# An antibody Fv against a Leptotrichiaceae excisionase

The binder covers a surface of this excisionase that runs from a helix carrying glutamines and arginines, across strands with aromatic and aliphatic side chains, to a highly charged loop. All structures here are predicted, and each outcome is computed from them rather than measured.

Target: MKITLTVKEAAEFTKLGEQQIRVGLQRKILPFGIAIGKPSKTRKDFIVYRYHIPIKKVEDYMGIKYDDYLKNIV

Starting design: VH: QVQLQESGPGLVKPSETLSLTCTVSGFSISGYDWSWIRQPPGKGLEWIGYISYDGSTYFHSPLKSRVTISVDTSKNQFSLKLSSVTAADTAVYYCAKISFRVGDSDEVPIQKAYWGQGTLVTVSS VL: DIQMTQSPSSLSASVGDRVTITCRASENIYDLLAWYQQKQGKAPKLLLYAADSLEDGVPSRFSGSGSGTDYTLTISSLQPEDFATYFCQHYFNKPPTFGQGTKLEIK

Predicted structure:
Amino acid sequence: MKITLTVKEAAEFTKLGEQQIRVGLQRKILPFGIAIGKPSKTRKDFIVYRYHIPIKKVEDYMGIKYDDYLKNIV
Amino acid sequence: QVQLQESGPGLVKPSETLSLTCTVSGFSISGYDWSWIRQPPGKGLEWIGYISYDGSTYFHSPLKSRVTISVDTSKNQFSLKLSSVTAADTAVYYCAKISFRVGDSDEVPIQKAYWGQGTLVTVSS
Amino acid sequence: DIQMTQSPSSLSASVGDRVTITCRASENIYDLLAWYQQKQGKAPKLLLYAADSLEDGVPSRFSGSGSGTDYTLTISSLQPEDFATYFCQHYFNKPPTFGQGTKLEIK
């Protein structure tokens, strides 16, 4: 059972840009997920971010169910 | 303390090769991106090119055919060569540690720029 | 390449004034913007990074704002030592490019 979205899936669902979502989660502007950063293993002075985007939070933001959204594009 | 110091000839004849070395102290050169930047007298900053943490290089397009940047990790140094110089290449040359994002990656730079003090190179007969 | 355009090219102001310098990128740089101060005969000094993050040791009268393509540097109360040229620089992708600079002169 799918419970989270990737940044790409969230961008497609919300019509926001992928980088807009990344920055919005990093700066805590967007309400539907979090950005988790840790130091890069290979590039010193870089942070690697991973994102946790619960489908339920994106649905609350959009006011529609993700499954209903998928039916309308397939 | 982290320091970058440019070294090389201050005077270069037209058509010859400008050659500079940046010595990095207080900081390992490995794992970072290293840039050369120049500033003609009374003018703005022009990024020349960089050598990346993985050894790849990128050069400002108008200079690309004349530029070589290399690294010597055993000496903690990186170098600039600019061939076939003219009076237009007269500038203060800076070495710098400047990080930047590559593509759509999830790696985001923490910008902690460090600059050398600069060295004037004059191209004159 | 992303082009960085600063405004104004120069300005004169008095000690104590609030000064604002703007920087426009030709495309969205997602807050990956640095501001530098360069005094005559010296290397540029990093003031701010990530659009609004103050570098260690930089006085709190310096601040940054903006997003997307439009960014500003503000000096809340100008001091005599702030007479310099200011550059913005993006580091969103390669090549990292600079604005043309803003020369700040004290009246």
């Amino acid at each position: 059972m799918k419970i989270t979205l990737t940044v790409k899936e969230a961008a497609e669902f919300t019509k926001l840009g992928e980088q807009q979502i990344r920055v919005g989660l990093q700066r805590k502007i967007l309400p539907f997920g979090i950005a988790i950063g840790k130091p890069s293993k290979t590039r010193k002075d870089f942070i690697v971010y991973r994102y946790h985007i619960p489908i339920k939070k994106v649905e609350d933001y959009m006011g529609i169910k993700y499954d209903d959204y998928l039916k309308n594009i397939v | 303390q982290v320091q970058l110091q440019e070294s090389g000839p201050g005077l270069v004849k037209p058509s010859e090769t400008l050659s500079l070395t940046c010595t990095v102290s207080g900081f390992s050169i490995s794992g970072y991106d290293w840039s050369w930047i120049r500033q003609p007298p009374g003018k703005g900053l022009e990024w020349i090119g960089y050598i990346s943490y993985d050894g790849s290089t990128y050069f400002h397009s108008p200079l690309k055919s004349r530029v070589t940047i290399s690294v010597d990790t055993s000496k903690n140094q990186f170098s600039l060569k600019l061939s076939s110089v003219t009076a237009a290449d007269t500038a203060v040359y800076y070495c710098a540690k400047i990080s930047f994002r590559v593509g759509d990656s999830d790696e985001v730079p923490i910008q902690k720029a460090y600059w050398g003090q600069g060295t004037l190179v004059t191209v004159s007969s | 390449d992303i082009q960085m355009t600063q405004s104004p090219s120069s300005l004169s102001a008095s000690v104590g004034d609030r000064v604002t310098i703007t920087c426009r990128a030709s495309e969205n740089i997602y807050d990956l913007l640095a501001w530098y101060q360069q005094k005559q005969g010296k290397a540029p000094k990093l003031l701010l990074y990530a659009a609004d993050s103050l570098e260690d040791g930089v006085p709190s009268r310096f601040s940054g704002s903006g997003s997307g393509t439009d960014y500003t540097l503000t000096i809340s109360s100008l001091q005599p030592e702030d007479f310099a040229t200011y550059f913005c620089q993006h580091y969103f992708n390669k090549p990292p490019t600079f604005g043309q600079g803003t020369k700040l002169e004290i009246k």

Numbering is sequential along each chain. Binder residues are marked VH or VL, and unmarked residues belong to the target. Each round makes replacements in the parent, the best design so far, and they carry forward only if the variant beats it.

## CDR-H3 and the light chain loops

What follows from VH Ser30Gly + VH Phe100Ile + VH Arg101Lys + VL Phe92Gln? VH Ser30 hydrogen-bonds to Lys44 through backbone, VH Phe100 grazes Arg43 and Phe46, VH Arg101 lies near Arg22, and VL Phe92 brushes Gln19. The modelled interface improves, and this variant becomes the parent. The new residues touch little, and VH Ile110 stops packing against Asp45. However, VH Lys101 only skims Gln19 and Phe46, so relief of repulsion with Arg22 may contribute.

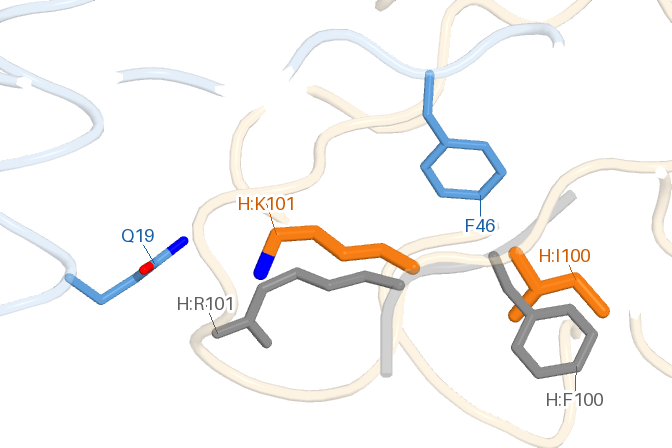
VH Phe100Ile + VH Arg101Lys near Gln19 and Phe46, with old side chains gray, new ones orange and target residues blue. Here and below, any dashes link polar atoms that lie close in one sampled model; some don't hold up in repeat predictions, and the text doesn't count them.

How does VH Ile110Pro + VH Gln111Thr fare? VH Ile110 shares a backbone hydrogen bond with Asp45 and rests against Ile47, while VH Gln111 has no lasting contact. Predicted affinity falls sharply, and no reliable binding arrangement emerges. Proline lacks an amide hydrogen, so it may interrupt the backbone pairing.

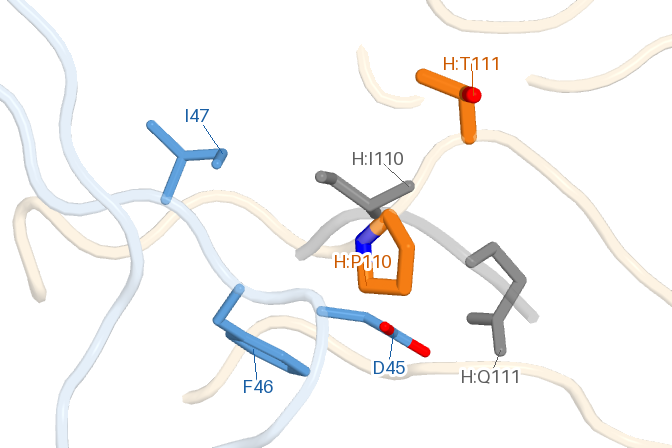
VH Ile110Pro + VH Gln111Thr beside Asp45, Phe46 and Ile47.

What about VH Pro109Leu + VH Lys112Thr? The proline lies against Phe46 and the lysine against Asp45. The pair is predicted to be very harmful, leaving the binder's placement uncertain. Losing a loop-stiffening ring or a positive charge beside an aspartate could each be responsible.

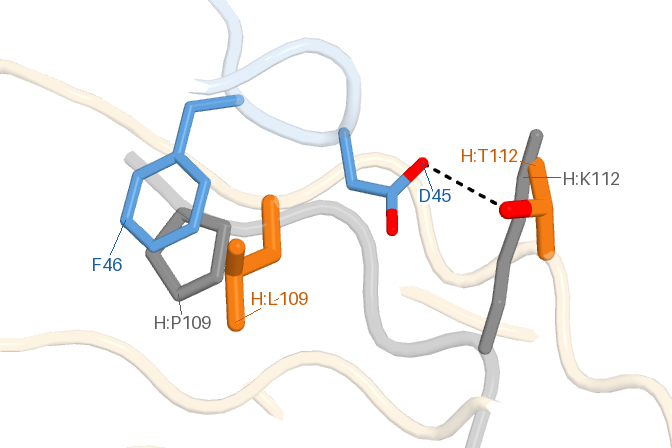
VH Pro109Leu + VH Lys112Thr next to Asp45 and Phe46.

What does VH Glu107Thr + VL Tyr30Trp do? VH Glu107 hydrogen-bonds to Ser40, packs against Arg43 and Val48, and forms a salt bridge with Arg43. VL Tyr30 covers Gln19 and Val23. Predicted affinity rises, making this the new parent. VH Thr107 gives up the salt bridge and settles against Phe46, while VL Trp30 extends its coverage to Gln20. The broader ring may fit the helix better, though either replacement could account for the gain.

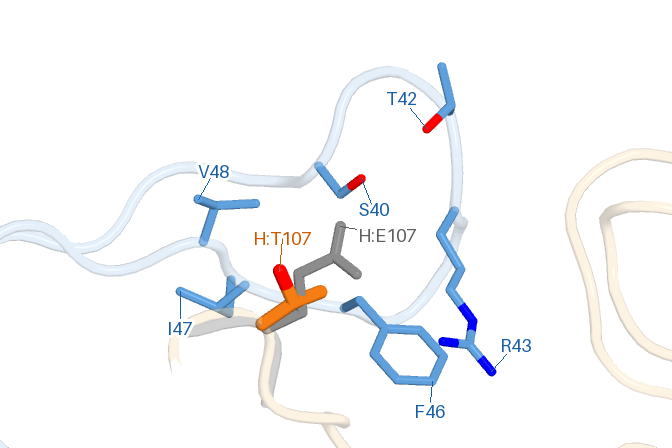
VH Glu107Thr among Ser40, Arg43, Phe46 and Val48.

## The charged loop, the helix and the strands between

Where does VH Gly31Arg + VH Tyr53Arg + VH Ile100Pro + VH Thr107Pro lead? In this parent, VH Gly31 and VH Ile100 make backbone hydrogen bonds to Lys44 and Arg43 respectively, VH Tyr53 lies against Thr42 and Arg43, and VH Thr107 meets Phe46. The modelled interface deteriorates severely, with no trustworthy placement. The added arginines may repel the basic loop, and the prolines may distort CDR-H3.

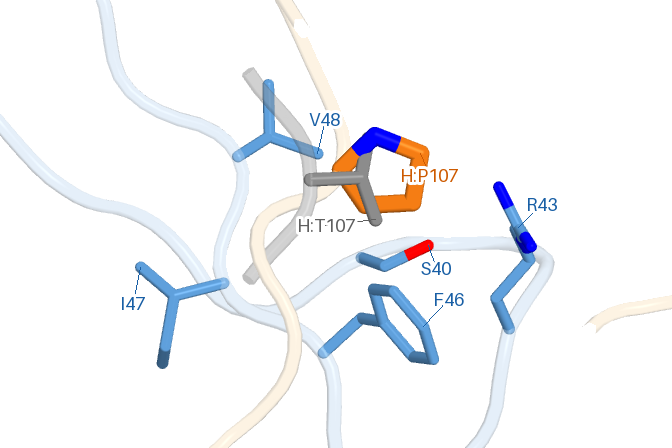
VH Thr107Pro near Arg43, Phe46 and Val48.

What is the effect of VH Ile100Phe + VL Trp30Phe? The isoleucine has its backbone bond to Arg43, and the tryptophan spans Gln19, Gln20 and Val23. Predicted affinity drops steeply. VH Phe100 merely grazes Arg43 and Phe46, without the hydrogen bond, and VL Phe30 no longer reaches Gln20. Both losses plausibly matter.

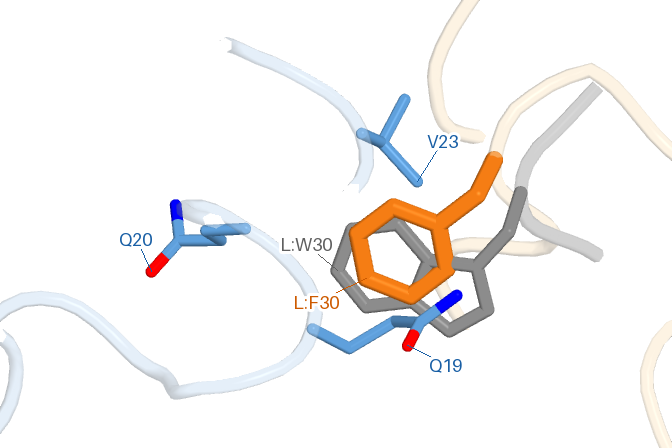
VL Trp30Phe against Gln19, Gln20 and Val23.

How does the design respond to VH Asp33Gln + VH Asp106Leu? These aspartates form salt bridges with Arg43 and Arg22 respectively, and VH Asp106 also pairs its backbone with Tyr49. The change is predicted to be highly harmful, and the complex cannot be modelled with confidence. Neutral side chains probably leave both arginines short of a countercharge.

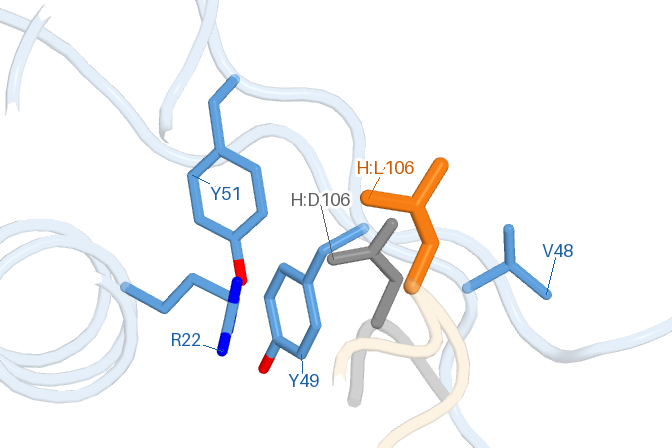
VH Asp106Leu with Arg22, Tyr49 and Tyr51.

What happens with VH Tyr32Asp + VH Thr107Leu + VH Val108Thr + VL Asp31Glu? VH Tyr32 rests on Lys44 and Asp45, VH Thr107 meets Phe46, VH Val108 bonds to the Ile47 backbone and touches Tyr49, and VL Asp31 lies against Arg27 in a salt bridge. The modelled interface deteriorates greatly. VH Thr108 keeps the valine's contacts, VL Glu31 keeps the bridge, and VH Leu107 adds Val48. But VH Asp32 hardly reaches Lys44, and the VH Gly31 backbone bond disappears. New packing by VH Phe27 on Lys44 and VH Ile110 on Asp45 apparently cannot make up for a disturbed CDR-H1.

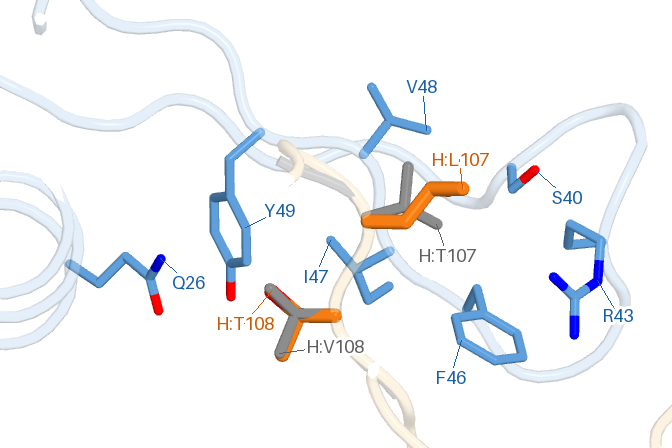
VH Val108Thr + VH Thr107Leu along Phe46, Ile47, Val48 and Tyr49.

What comes of VH Ser105Thr + VH Asp106Thr + VH Thr107Pro + VH Val108Met? In the parent, this stretch packs and forms a salt bridge at Arg22, touches Phe46 and Tyr49, and pairs with the backbone of Ile47 and Tyr49. Predicted affinity falls a long way. VH Pro107 contacts Ser40, Phe46 and Val48, and VH Met108 preserves the valine's interactions. Yet VH Thr105 only brushes Arg22, VH Thr106 disengages, and VH Lys112 leaves Asp45. Losing the aspartate's salt bridge and backbone bond is a likely cause.

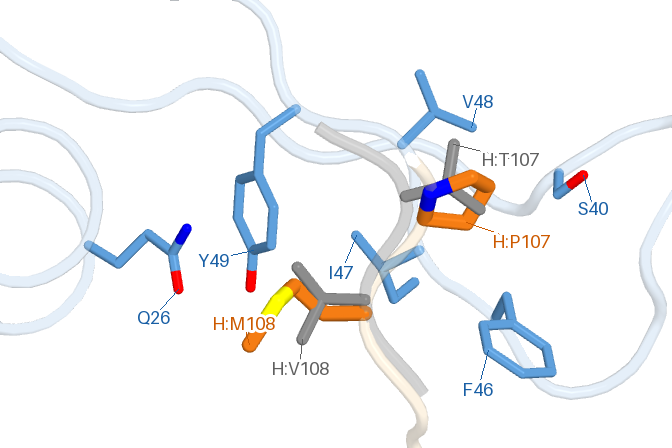
VH Val108Met + VH Thr107Pro beside Ser40, Phe46, Val48 and Tyr49.

## CDR-H2 and the two rims of the site

What does VH Tyr53Glu + VH Ser99Pro bring? The tyrosine leans on Thr42 and Arg43, and the serine on Phe46. The pair is predicted to be very harmful, and no dependable complex results. Although glutamate complements arginine in charge, it may not replace the ring's packing, and proline could also bend CDR-H3 out of position.

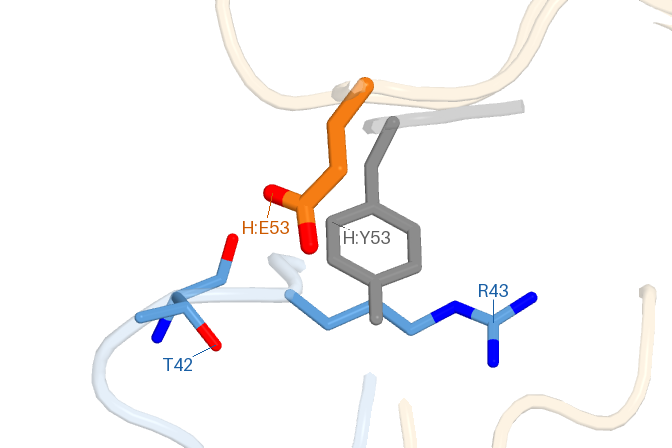
VH Tyr53Glu near Thr42 and Arg43, with the variant laid onto the parent's pose.

How about VH Gly31Arg + VH Tyr53Arg + VH Val108Leu + VL Asp52Asn? The old residues supply, in order, the Lys44 backbone bond, packing on Thr42 and Arg43, contacts with Ile47 and Tyr49, and a salt bridge to Arg27. The modelled interface deteriorates badly, and the binder's position is unresolved. Adding positive charge while removing negative charge probably suits this basic surface poorly.

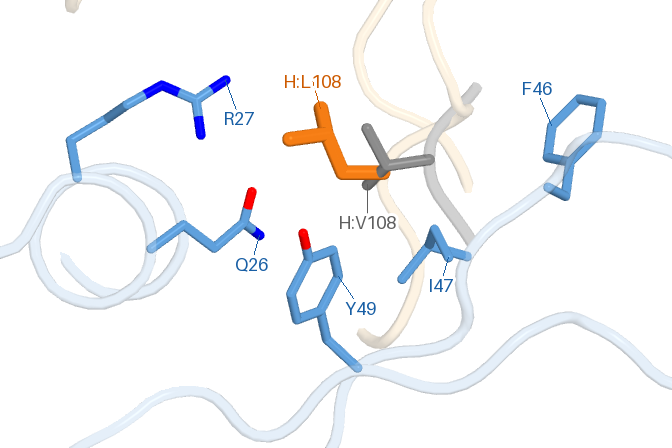
VH Val108Leu near Gln26, Ile47 and Tyr49.

What changes with VH Lys101Asn + VL Trp30Tyr? The lysine only skims Gln19 and Phe46, whereas the tryptophan lies across Gln19, Gln20 and Val23. Predicted affinity falls. VH Asn101 makes no persistent contact, and VL Tyr30 retains Gln19 and Val23 but misses Gln20. This is consistent with a preference for the larger ring, although the lysine may also count.

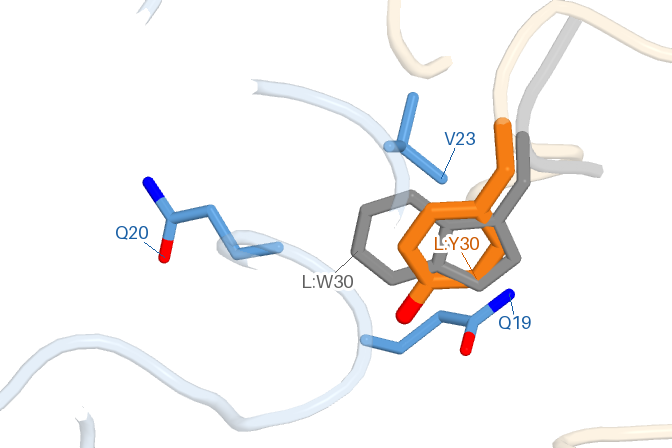
VL Trp30Tyr facing Gln19, Gln20 and Val23.

What results from VH Gly31Tyr + VH Tyr32Asp + VH Val102Gln + VL Trp30Leu? VH Gly31 and VH Tyr32 hold the Lys44–Asp45 segment, VH Val102 grazes Arg43, and VL Trp30 covers the helix. The combination is predicted to be strongly harmful. VH Asp32 gains a salt bridge to Arg43, VH Phe27 and VH Ile110 pick up packing, and VH Gln102 stays marginal. Meanwhile VH Tyr31 lacks the backbone bond and VL Leu30 misses Gln20. These losses, along with the tyrosine ring at VH 32, seem to outweigh the gains.

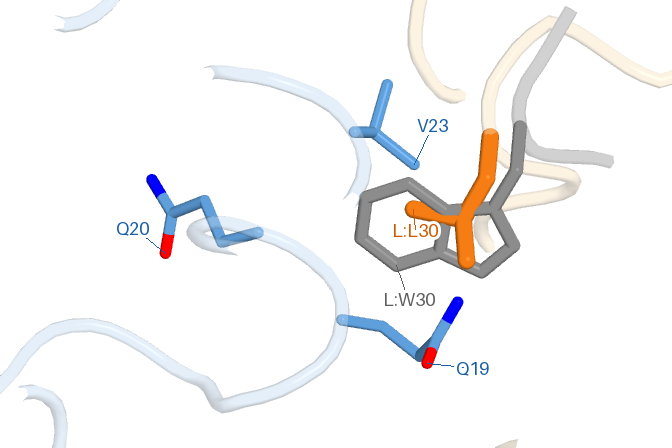
VL Trp30Leu alongside Gln19, Gln20 and Val23.

## Around Arg43 and Lys44

How does VH Tyr53Arg + VH Ser99Leu compare with the parent? VH Tyr53 packs against Thr42 and Arg43, and VH Ser99 against Phe46. Predicted affinity falls drastically, with no credible docking. The arginine would put like charges together, and the leucine may crowd Phe46.

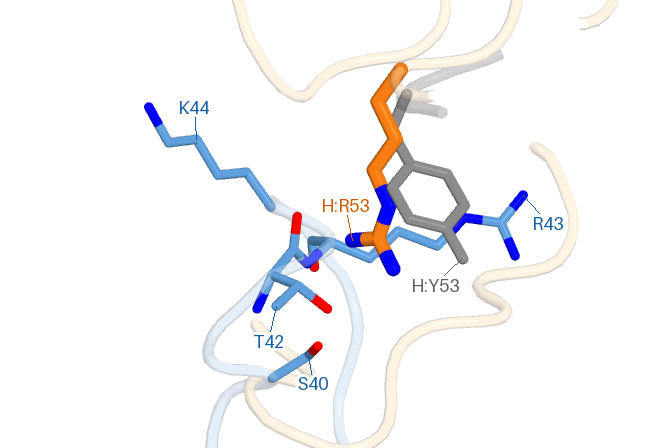
VH Tyr53Arg near Thr42, Arg43 and Lys44, superposed on the parent's pose.

What does VH Gly31Ser + VH Asp33Glu + VH Tyr53Leu + VH Asp106Gly produce? The original residues bond to the Lys44 backbone, bridge to Arg43, pack on Thr42 and Arg43, and engage Arg22 and Tyr49, respectively. The modelled interface deteriorates heavily, and its geometry is uncertain. Glycine cannot form the Arg22 salt bridge, but so many contacts change that the cause remains open.

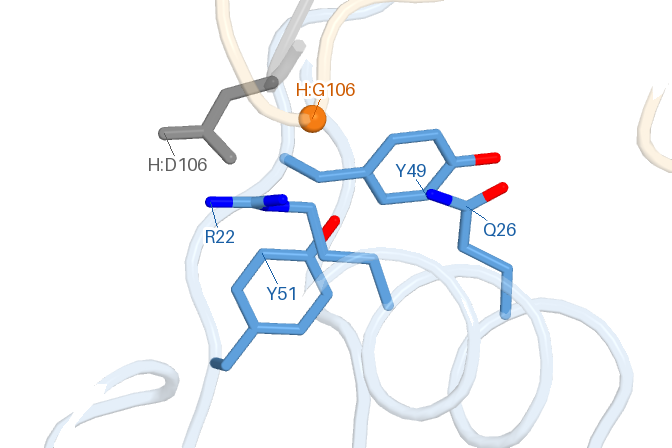
VH Asp106Gly near Arg22 and Tyr49, overlaid on the parent's pose.

What follows from VH Tyr32Gln + VH Lys112His? The tyrosine touches Lys44 and Asp45, and the lysine touches Asp45. Predicted affinity is much lower. VH His112 keeps its packing and adds a hydrogen bond to Asp45, but VH Gln32 touches only Lys44, and the VH Gly31 backbone bond is lost. That bond also vanishes in both variants with VH Asp32, suggesting that the tyrosine helps position CDR-H1.

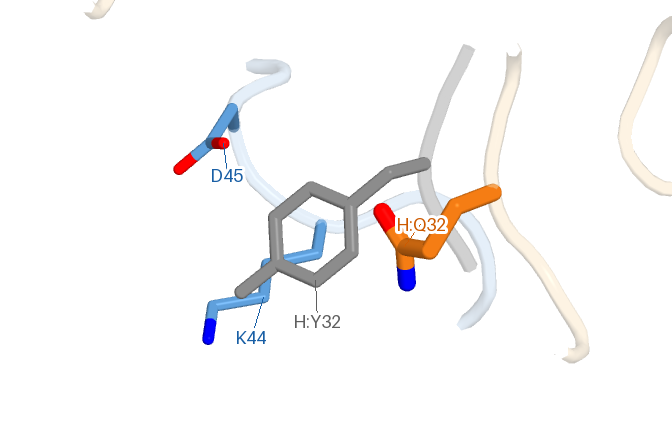
VH Tyr32Gln beside Lys44 and Asp45.

And VH Gly30Ile + VH Ile100Asp + VH Thr107Lys + VL Trp30Ser? VH Gly30 and VH Ile100 make backbone hydrogen bonds to Lys44 and Arg43 respectively, VH Thr107 meets Phe46, and VL Trp30 covers the helix. The set is predicted to be very harmful, and no convincing complex forms. Serine probably leaves the helix uncovered, while lysine brings positive charge near Arg43.

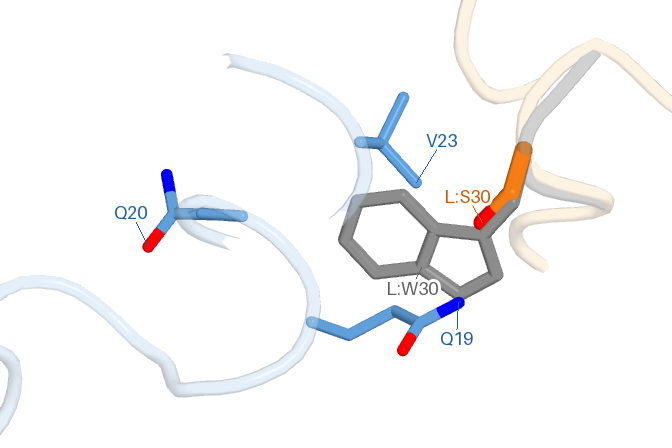
VL Trp30Ser near Gln19, Gln20 and Val23, placed on the parent's pose.

## What this surface asks of a binder

The best design comes from the fourth round and carries VH Ser30Gly + VH Phe100Ile + VH Arg101Lys + VH Glu107Thr + VL Tyr30Trp + VL Phe92Gln. Its interface is confidently modelled, and its predicted affinity is far above that of the start.

Final design: VH: QVQLQESGPGLVKPSETLSLTCTVSGFSIGGYDWSWIRQPPGKGLEWIGYISYDGSTYFHSPLKSRVTISVDTSKNQFSLKLSSVTAADTAVYYCAKISIKVGDSDTVPIQKAYWGQGTLVTVSS VL: DIQMTQSPSSLSASVGDRVTITCRASENIWDLLAWYQQKQGKAPKLLLYAADSLEDGVPSRFSGSGSGTDYTLTISSLQPEDFATYFCQHYQNKPPTFGQGTKLEIK

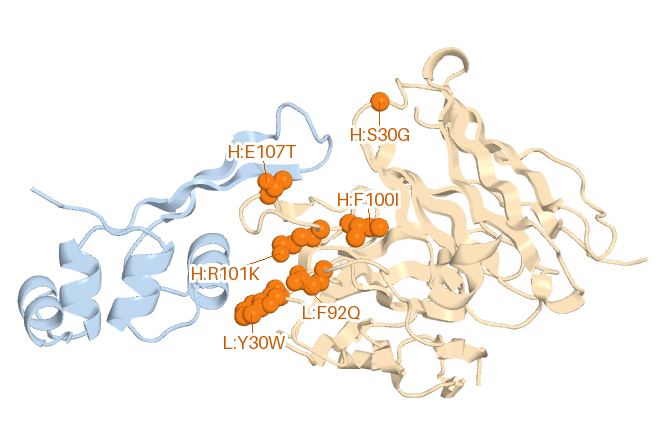
The whole final complex, with the target pale blue, the binder pale orange and side chains that differ from the start as orange spheres.

Because replacements always come in groups, single-position preferences are inferences. The predictions favor a CDR-H3 in which VH Asp106, VH Val108 and VH Ile110 pair with the backbone of Tyr49, Ile47 and Asp45, while compact VH Ser99, VH Thr107 and VH Pro109 surround Phe46.

They also favor complementary charges: VH Asp33 at Arg43, VH Asp106 at Arg22, VL Asp31 and VL Asp52 at Arg27, and VH Lys97 and VH Lys112 at Asp45. The rims appear to suit aromatic rings, with tryptophan at VL 30 over the helix and tyrosines at VH 32 and VH 53 against the charged loop. Glycine at VH 31 and isoleucine at VH 100 accompany backbone bonds to that loop.

The models argue against extra positive charge near the target's arginines, new prolines in CDR-H3, shrinking the rim aromatics, and trading backbone hydrogen bonds for an added side-chain contact.